# A minibinder against a putative replication factor A protein 3

A phenylalanine in the target's C-terminal tail marked this site, next to a helix bearing tyrosines and leucines. The target was a putative replication factor A protein 3 from fleas (Pulicidae), and the binder was a 70-residue miniprotein. All structures and binding outcomes here were computed, not measured.

Target sequence: MTVKKANGAYMRTCNGMVSLTGLVNNVDSSGRYLNIETTDKINVKVVLNEPLSEALHGWVEIVGQPMGKDTINCSQYVIIQAEKDAEEFDVKAYNYLVHLLNNAHDAFLFEP

Starting binder: LFELLKEFKKKFEAQMRKSKDPKVNLKFVRDFRKEYRPKIKDKEDKRFFNMYIDYGLSFIKIPAGYQGDQ

Backbone model:
Amino acid sequence: MTVKKANGAYMRTCNGMVSLTGLVNNVDSSGRYLNIETTDKINVKVVLNEPLSEALHGWVEIVGQPMGKDTINCSQYVIIQAEKDAEEFDVKAYNYLVHLLNNAHDAFLFEP
Amino acid sequence: LFELLKEFKKKFEAQMRKSKDPKVNLKFVRDFRKEYRPKIKDKEDKRFFNMYIDYGLSFIKIPAGYQGDQ
Repeated sequence: MTVKKANGAYMRTCNGMVSLTGLVNNVDSSGRYLNIETTDKINVKVVLNEPLSEALHGWVEIVGQPMGKDTINCSQYVIIQAEKDAEEFDVKAYNYLVHLLNNAHDAFLFEP
Repeated sequence: LFELLKEFKKKFEAQMRKSKDPKVNLKFVRDFRKEYRPKIKDKEDKRFFNMYIDYGLSFIKIPAGYQGDQ
């Protein structure tokens, strides 16, 4: 599976599935849309396959297909452990990793 | 730092080809981090080392029915 690590900016240039990490702002009243703020401060709407029955908080990883500039069709999501604090997620390091992986040093990309 | 990350990439890729057991591969990563993270002196390099190791961990597949998150 060729899922690339992305942030909000790189998500816009990707043609396939991405892994997008962000902090949950809210879930809409239908439970079908999750709004997150990415590590590079872009608000992204996440279209969920199954409605959420409860609120989500903290950092999440969204694996899905970008649908336009600020929307992702979620295939899967993973809740990053809230016990590590949302403030302890290293957004600077994540954005640098995204930059490194997407600006093409084969030396750092893992082979599927 | 980058030389260390390249070493991790090479060894972990080889380890993942050698074994598909998530317990073995998780132990490999934990052992690598335990050995090398204390040798990194720069604070920002340590943070990025952790981030890259976590990126590598995302490639460990958990078979259906295995619950390692509990």

A script chose each round's substitutions and applied them to the template, the best design up to that point.

## The target's helix and tail

Round 1 changed Phe2 to His, Arg47 to Tyr and Met51 to Ala. In binder helix 1, Phe2 had touched target Tyr96 and Phe108. In helix 3, Arg47 had paired with target Asp90, and Met51 had lain against Ala93, Tyr94 and Leu97. The binder bearing these substitutions was predicted to stick far worse than the template. It found no reliable placement, perhaps because a salt bridge and hydrophobic packing were removed together.

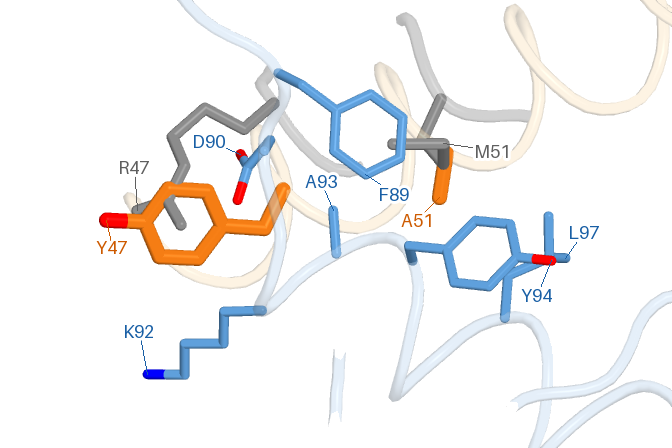
Met51 to Ala and Arg47 to Tyr near target Asp90, Ala93, Tyr94 and Leu97, with old side chains gray, new ones orange and target residues blue. Each close-up shows one of several predicted models, with close polar atoms joined by dashes; only those that persist from model to model count as bonds in the text.

Round 2 changed Met16 to Arg, Lys41 to Glu and Asp69 to Thr. Met16, in helix 1, had grazed target Phe110, while the two loop residues had no lasting contacts. Introducing these raised predicted binding, and the variant became the template. Arg16 hydrogen-bonded to the backbone of target Glu111 and Pro112, Thr69 brushed Gln76, and Glu41 stayed free. A long, positive donor plausibly suited the acidic tail, though it was not tested alone.

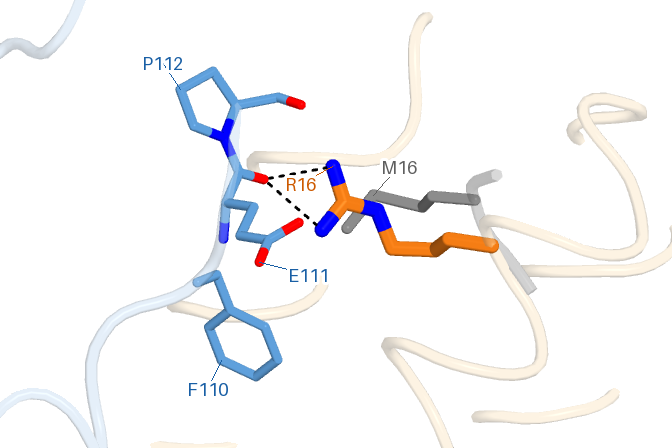
Met16 to Arg beside target Phe110, Glu111 and Pro112.

Round 3 changed Glu13 to Leu and Tyr55 to Leu. Glu13, in helix 1, had touched target Phe110 and bonded to the backbone of Glu111, despite their like charges. Tyr55, in helix 3, had contacted target Lys5, Leu97, Leu101 and Phe110, hydrogen-bonding to the last one's backbone. According to the model, the pair greatly decreased binding. No dependable pose emerged; leucine side chains could supply neither hydrogen bond.

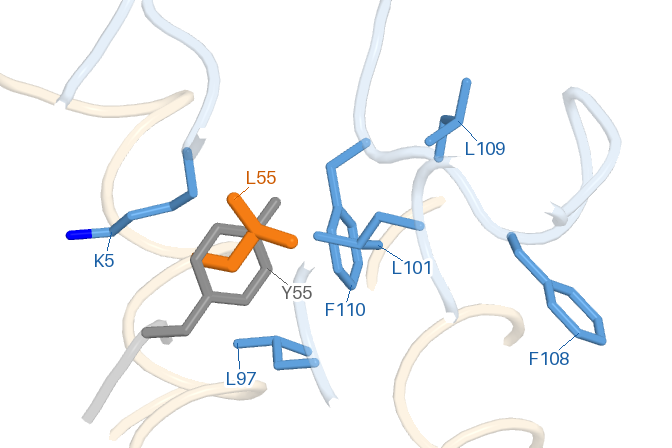
Tyr55 to Leu among target Lys5, Leu97, Leu101 and Phe110.

Round 4 changed Lys9 to Glu, Arg16 to Leu and Tyr52 to Met. Lys9, in helix 1, had rested on target Ala107 and Phe110, and Arg16 had held the tail's end. Tyr52, in helix 3, had touched Leu97, Phe108 and Phe110 and bonded to the Phe108 backbone. Afterward, predicted affinity was far lower, and the docking was uncertain. Losing backbone bonds and positive charge beside an acidic tail was a likely cause.

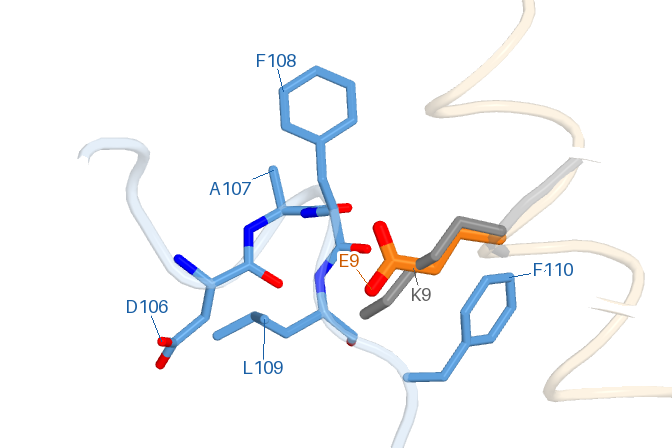
Lys9 to Glu, overlaid on the earlier pose, near target Asp106, Ala107 and Phe110.

Round 5 changed Lys9 to Val, Met51 to Gln and Tyr55 to Phe, at positions that had contacted the target's tail, its helix and both, respectively. Together they were a large setback for predicted binding. The model could not settle on a complex. Valine's short reach, glutamine's polarity and phenylalanine's missing hydroxyl could each have contributed.

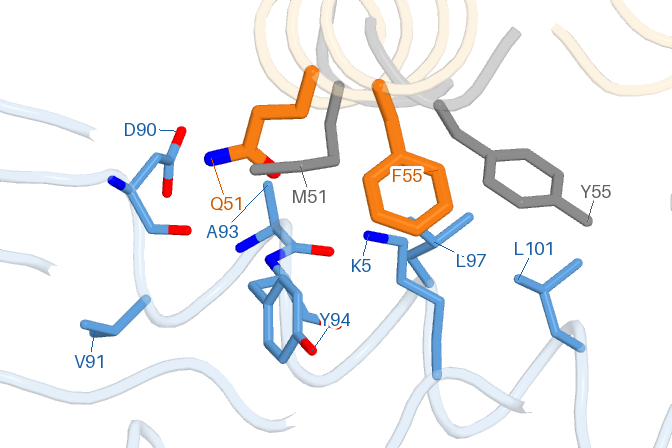
Tyr55 to Phe and Met51 to Gln, overlaid on the earlier pose, near target Lys5, Tyr94, Leu97 and Leu101.

Round 6 changed Phe2 to Val, Phe59 to Ala and Gln67 to Glu. Phe2 had covered target Tyr96 and Phe108; Phe59, in helix 3, had met Phe110, Glu111 and Pro112; and loop residue Gln67 had skimmed Gln76. With these substitutions, modelled affinity slipped, and the template stayed. Val2 only grazed Phe108, Ala59 kept just Phe110, and Glu67 touched target Met1. The smaller side chains probably buried less of the tail.

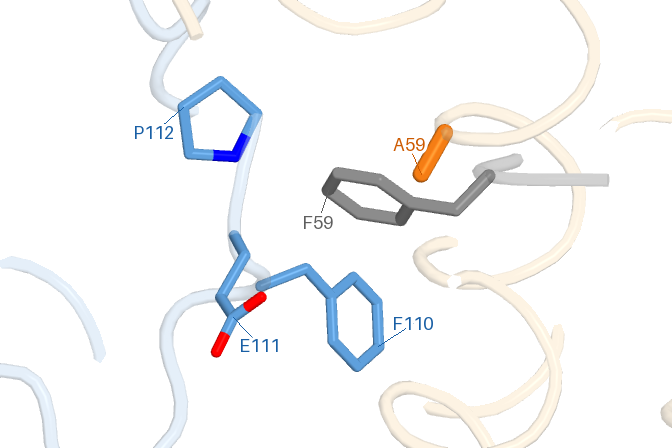
Phe59 to Ala beside target Phe110, Glu111 and Pro112.

## The binder's terminal loop and helix 3

Round 7 changed Gln70 to Arg. This terminal residue had touched target Leu48, Cys74 and Tyr77 and bonded to the backbone of Asn49 and Glu50. The variant was predicted to stick about as well as the template and was not kept. Arg70 formed a salt bridge with target Glu61 instead, suggesting a mobile end that traded one partner for another.

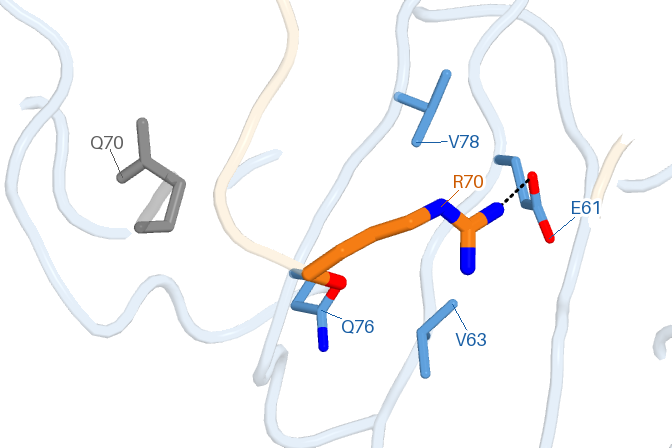
Gln70 to Arg near target Glu61, Val63 and Gln76, with the old binder overlaid on the new pose.

Round 8 changed Phe48 to Tyr and Gln67 to Glu. Phe48, in helix 3, had packed against target Ala93, Tyr96, Leu97 and Leu100, while Gln67 had brushed Gln76. Introducing the pair raised predicted binding, giving a new template. Tyr48 lay against target Lys92, Ala93 and Tyr96, and Glu67 had no stable partner. Binder Tyr52 reached Leu100, and Lys9 bonded to the Ala107 backbone. The hydroxyl may have favored the helix's more polar edge.

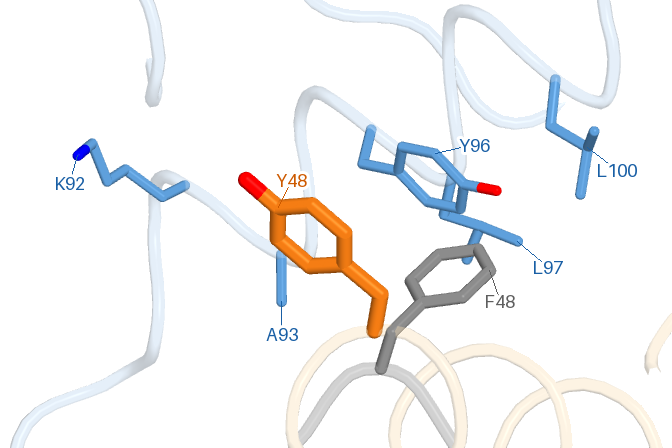
Phe48 to Tyr against target Lys92, Ala93, Tyr96, Leu97 and Leu100.

Round 9 returned Glu67, which had no persistent contact, to Gln. According to the model, this left binding essentially unaffected, and the template stood. Gln67 also stayed free, which pointed to Tyr48 as the source of the previous gain.

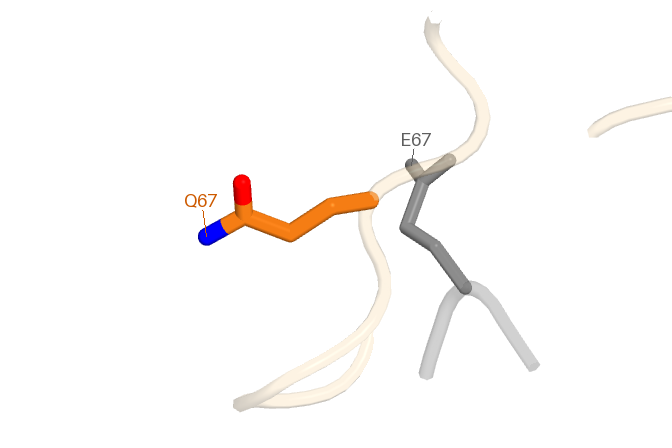
Glu67 to Gln, with no target residue close enough to draw.

Round 10 changed Thr69, by then clear of the target, to Asn. Afterward, predicted affinity was about the same, and Thr69 was retained. Asn69 found no partner either, as expected of an exposed polar residue.

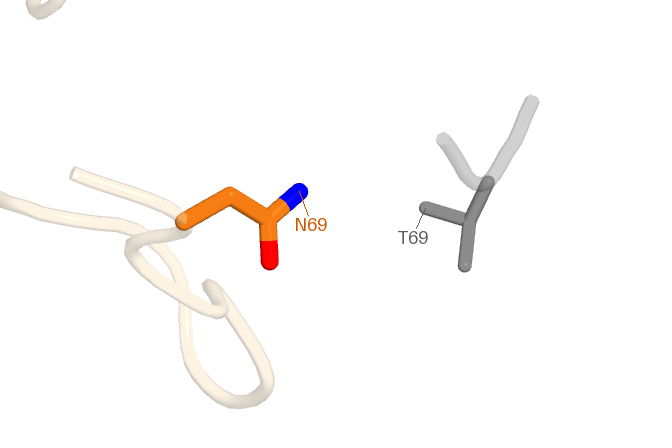
Thr69 to Asn, with the old binder overlaid on the new pose and no target residue within drawing range.

Round 11 changed Leu1 to Thr, Arg47 to Asn and Tyr55 to Leu. Leu1 had grazed target Tyr96, Arg47 had paired with Asp90, and Tyr55 had spanned Lys5, Leu97, Leu101 and Phe110. The set was a major setback for predicted binding and yielded no credible pose. Asparagine could not preserve the salt bridge, and leucine probably lacked tyrosine's reach.

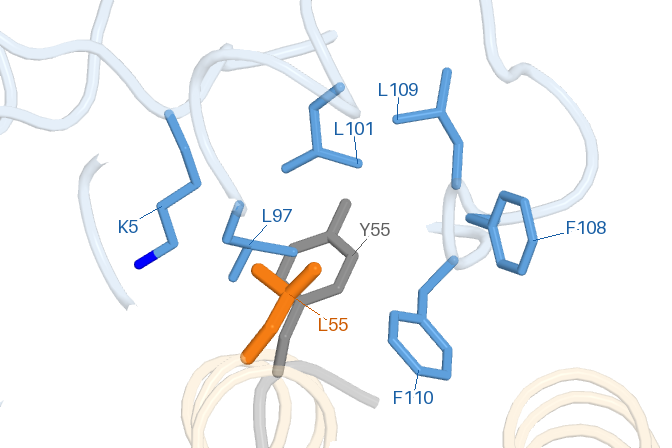
Tyr55 to Leu near target Lys5, Leu97, Leu101 and Phe110.

Round 12 changed Ile53 to Leu and Pro63 to Ala, both in helix 3, and Glu67 to Gln. None had held a steady target contact. With these made, modelled affinity climbed sharply, and the variant became the template. Gln67 now lay on target Tyr77 and bonded to its backbone, and binder Met51 gained Phe89 and Asp90. Leu53 and Ala63 made no lasting contact. Because Gln67 alone had been neutral, these helix-favoring residues may have helped by steadying helix 3 and positioning the loop.

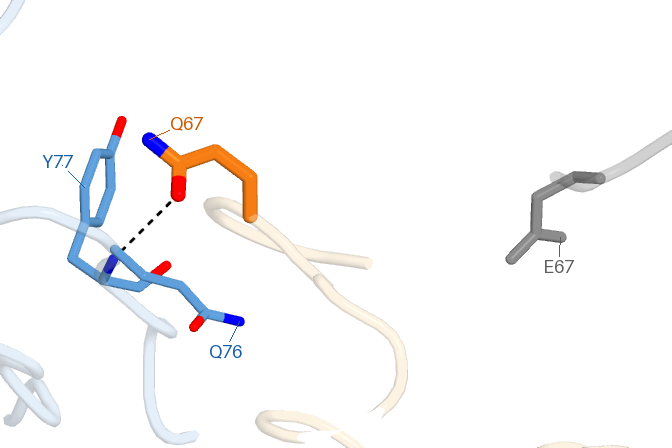
Glu67 to Gln beside target Gln76 and Tyr77, with the old binder overlaid on the new pose.

## The aromatic face of the binder

Round 13 changed Glu44 to Lys and Tyr48 to Leu in helix 3. Glu44 had brushed target Lys92, and Tyr48 had touched Ala93 and Tyr96. This binder was predicted to stick about as well as the template and was set aside. Lys44 had no partner, while Leu48 kept Tyr96, suggesting that an aromatic ring was not essential there.

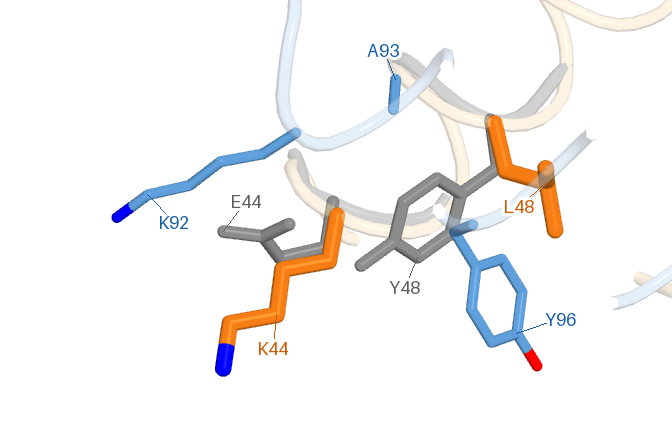
Tyr48 to Leu and Glu44 to Lys near target Lys92, Ala93 and Tyr96.

Round 14 changed Tyr55 to Trp and Gly65 to Tyr. Tyr55 had held its usual packing and its bond to the target Phe110 backbone; loop residue Gly65 had grazed Gln76. Introducing the pair lowered predicted binding greatly. Trp55 reached target Ser19 but lost Leu101 and the backbone bond, and Tyr65 settled on Gln76. Binder Ser58 and Ile62 lost hydrogen bonds to Lys5 and Gln76, so the added bulk may have displaced helix 3.

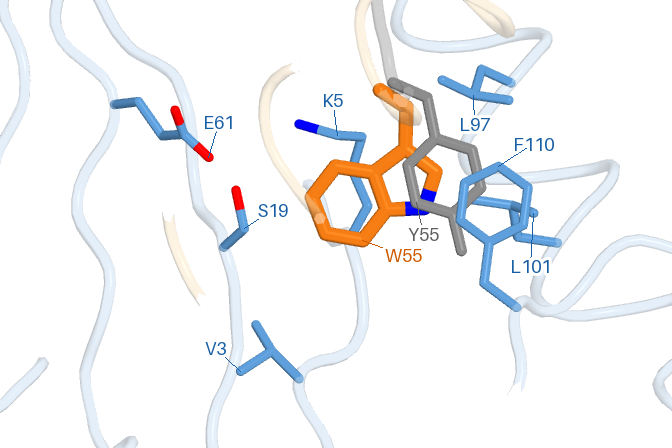
Tyr55 to Trp among target Lys5, Ser19, Leu97, Leu101 and Phe110.

Round 15 changed Phe2 to Leu, Lys9 to Glu and Tyr55 to Trp. Phe2 had touched target Phe108; Lys9 had covered Ala107, Phe108 and Phe110; and Tyr55 had bridged helix and tail. According to the model, binding decreased steeply. Leu2 touched Leu100 and Phe108, while Glu9 kept Phe108 and bonded to the Leu109 backbone. Trp55 bonded to target Ser19 and Glu61 but left Leu97, Leu101 and the Phe110 backbone, again suggesting a poor fit in tyrosine's pocket.

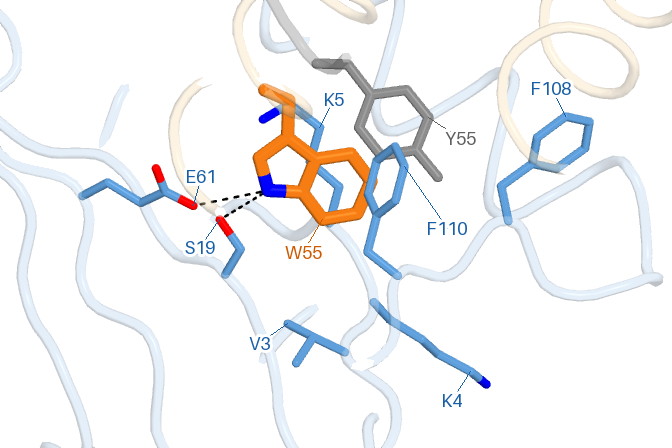
Tyr55 to Trp near target Val3, Lys5, Ser19, Glu61 and Phe110.

Round 16 changed Phe8, in helix 1, to Tyr and Phe59 to Ile. Both had packed against target Phe110. Afterward, predicted affinity was lower, and the template stayed. Both replacements still touched Phe110, although binder Thr69 lost target Ile79. The contacts offered no clear explanation.

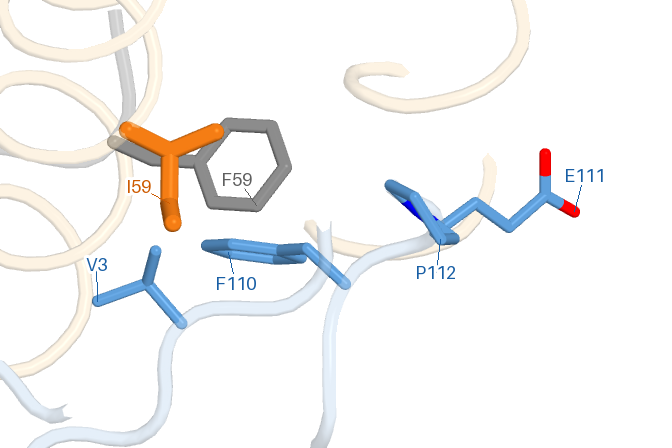
Phe59 to Ile beside target Phe110, Glu111 and Pro112.

Round 17 returned Tyr48, which lay on target Ala93 and Tyr96, to Phe. This was an improvement for predicted binding and was kept. Phe48 packed against Tyr96, Leu97 and Leu100, probably fitting those leucines better without a hydroxyl. Round 8 had favored the opposite swap, so the preference apparently depended on the surrounding design.

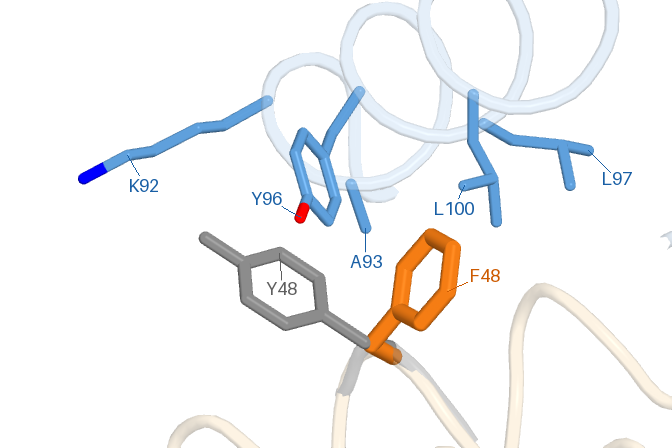
Tyr48 to Phe against target Ala93, Tyr96, Leu97 and Leu100.

## The whole interface

The round 17 design was the best overall, predicted to bind far better than the start, with a confidently modelled interface. It carried Arg16, Glu41, Leu53, Ala63 and Thr69.

Final binder: LFELLKEFKKKFEAQRRKSKDPKVNLKFVRDFRKEYRPKIEDKEDKRFFNMYLDYGLSFIKIAAGYQGTQ

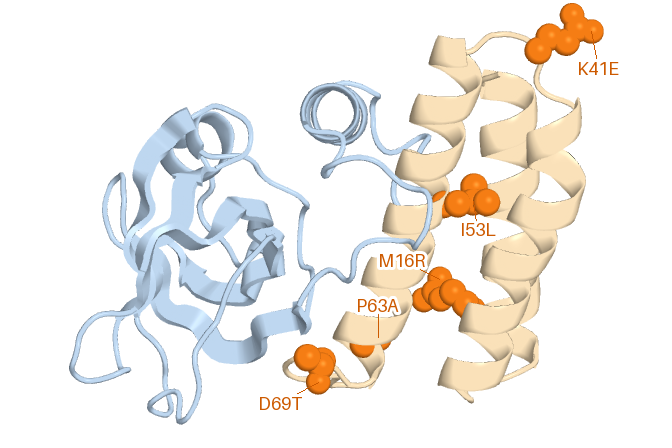
The final complex, with the target pale blue, the binder pale orange and side chains that differ from the start as orange spheres.

The predictions favored enclosing target Phe110 with binder Phe8, Phe12, Tyr52, Tyr55 and Phe59, and covering Phe108 with Phe2. They favored side chains that hydrogen-bond to the tail's backbone at binder positions 13, 16, 52 and 55, with Lys9 lying alongside. Against the target's helix, they favored hydrophobic residues at 48 and 51, and Arg47 opposite Asp90. Helix-forming residues at 53 and 63 accompanied the large gain, while the polar swaps tried alone at 67, 69 and 70 mattered little.

The predictions argued against shrinking the phenylalanines around the tail, making position 9 acidic, or replacing Arg47 or Met51, though all these were tested only in combination. The most consistent warning concerned Tyr55: every variant carrying Leu, Phe or Trp there, always alongside other substitutions, was predicted to bind far worse.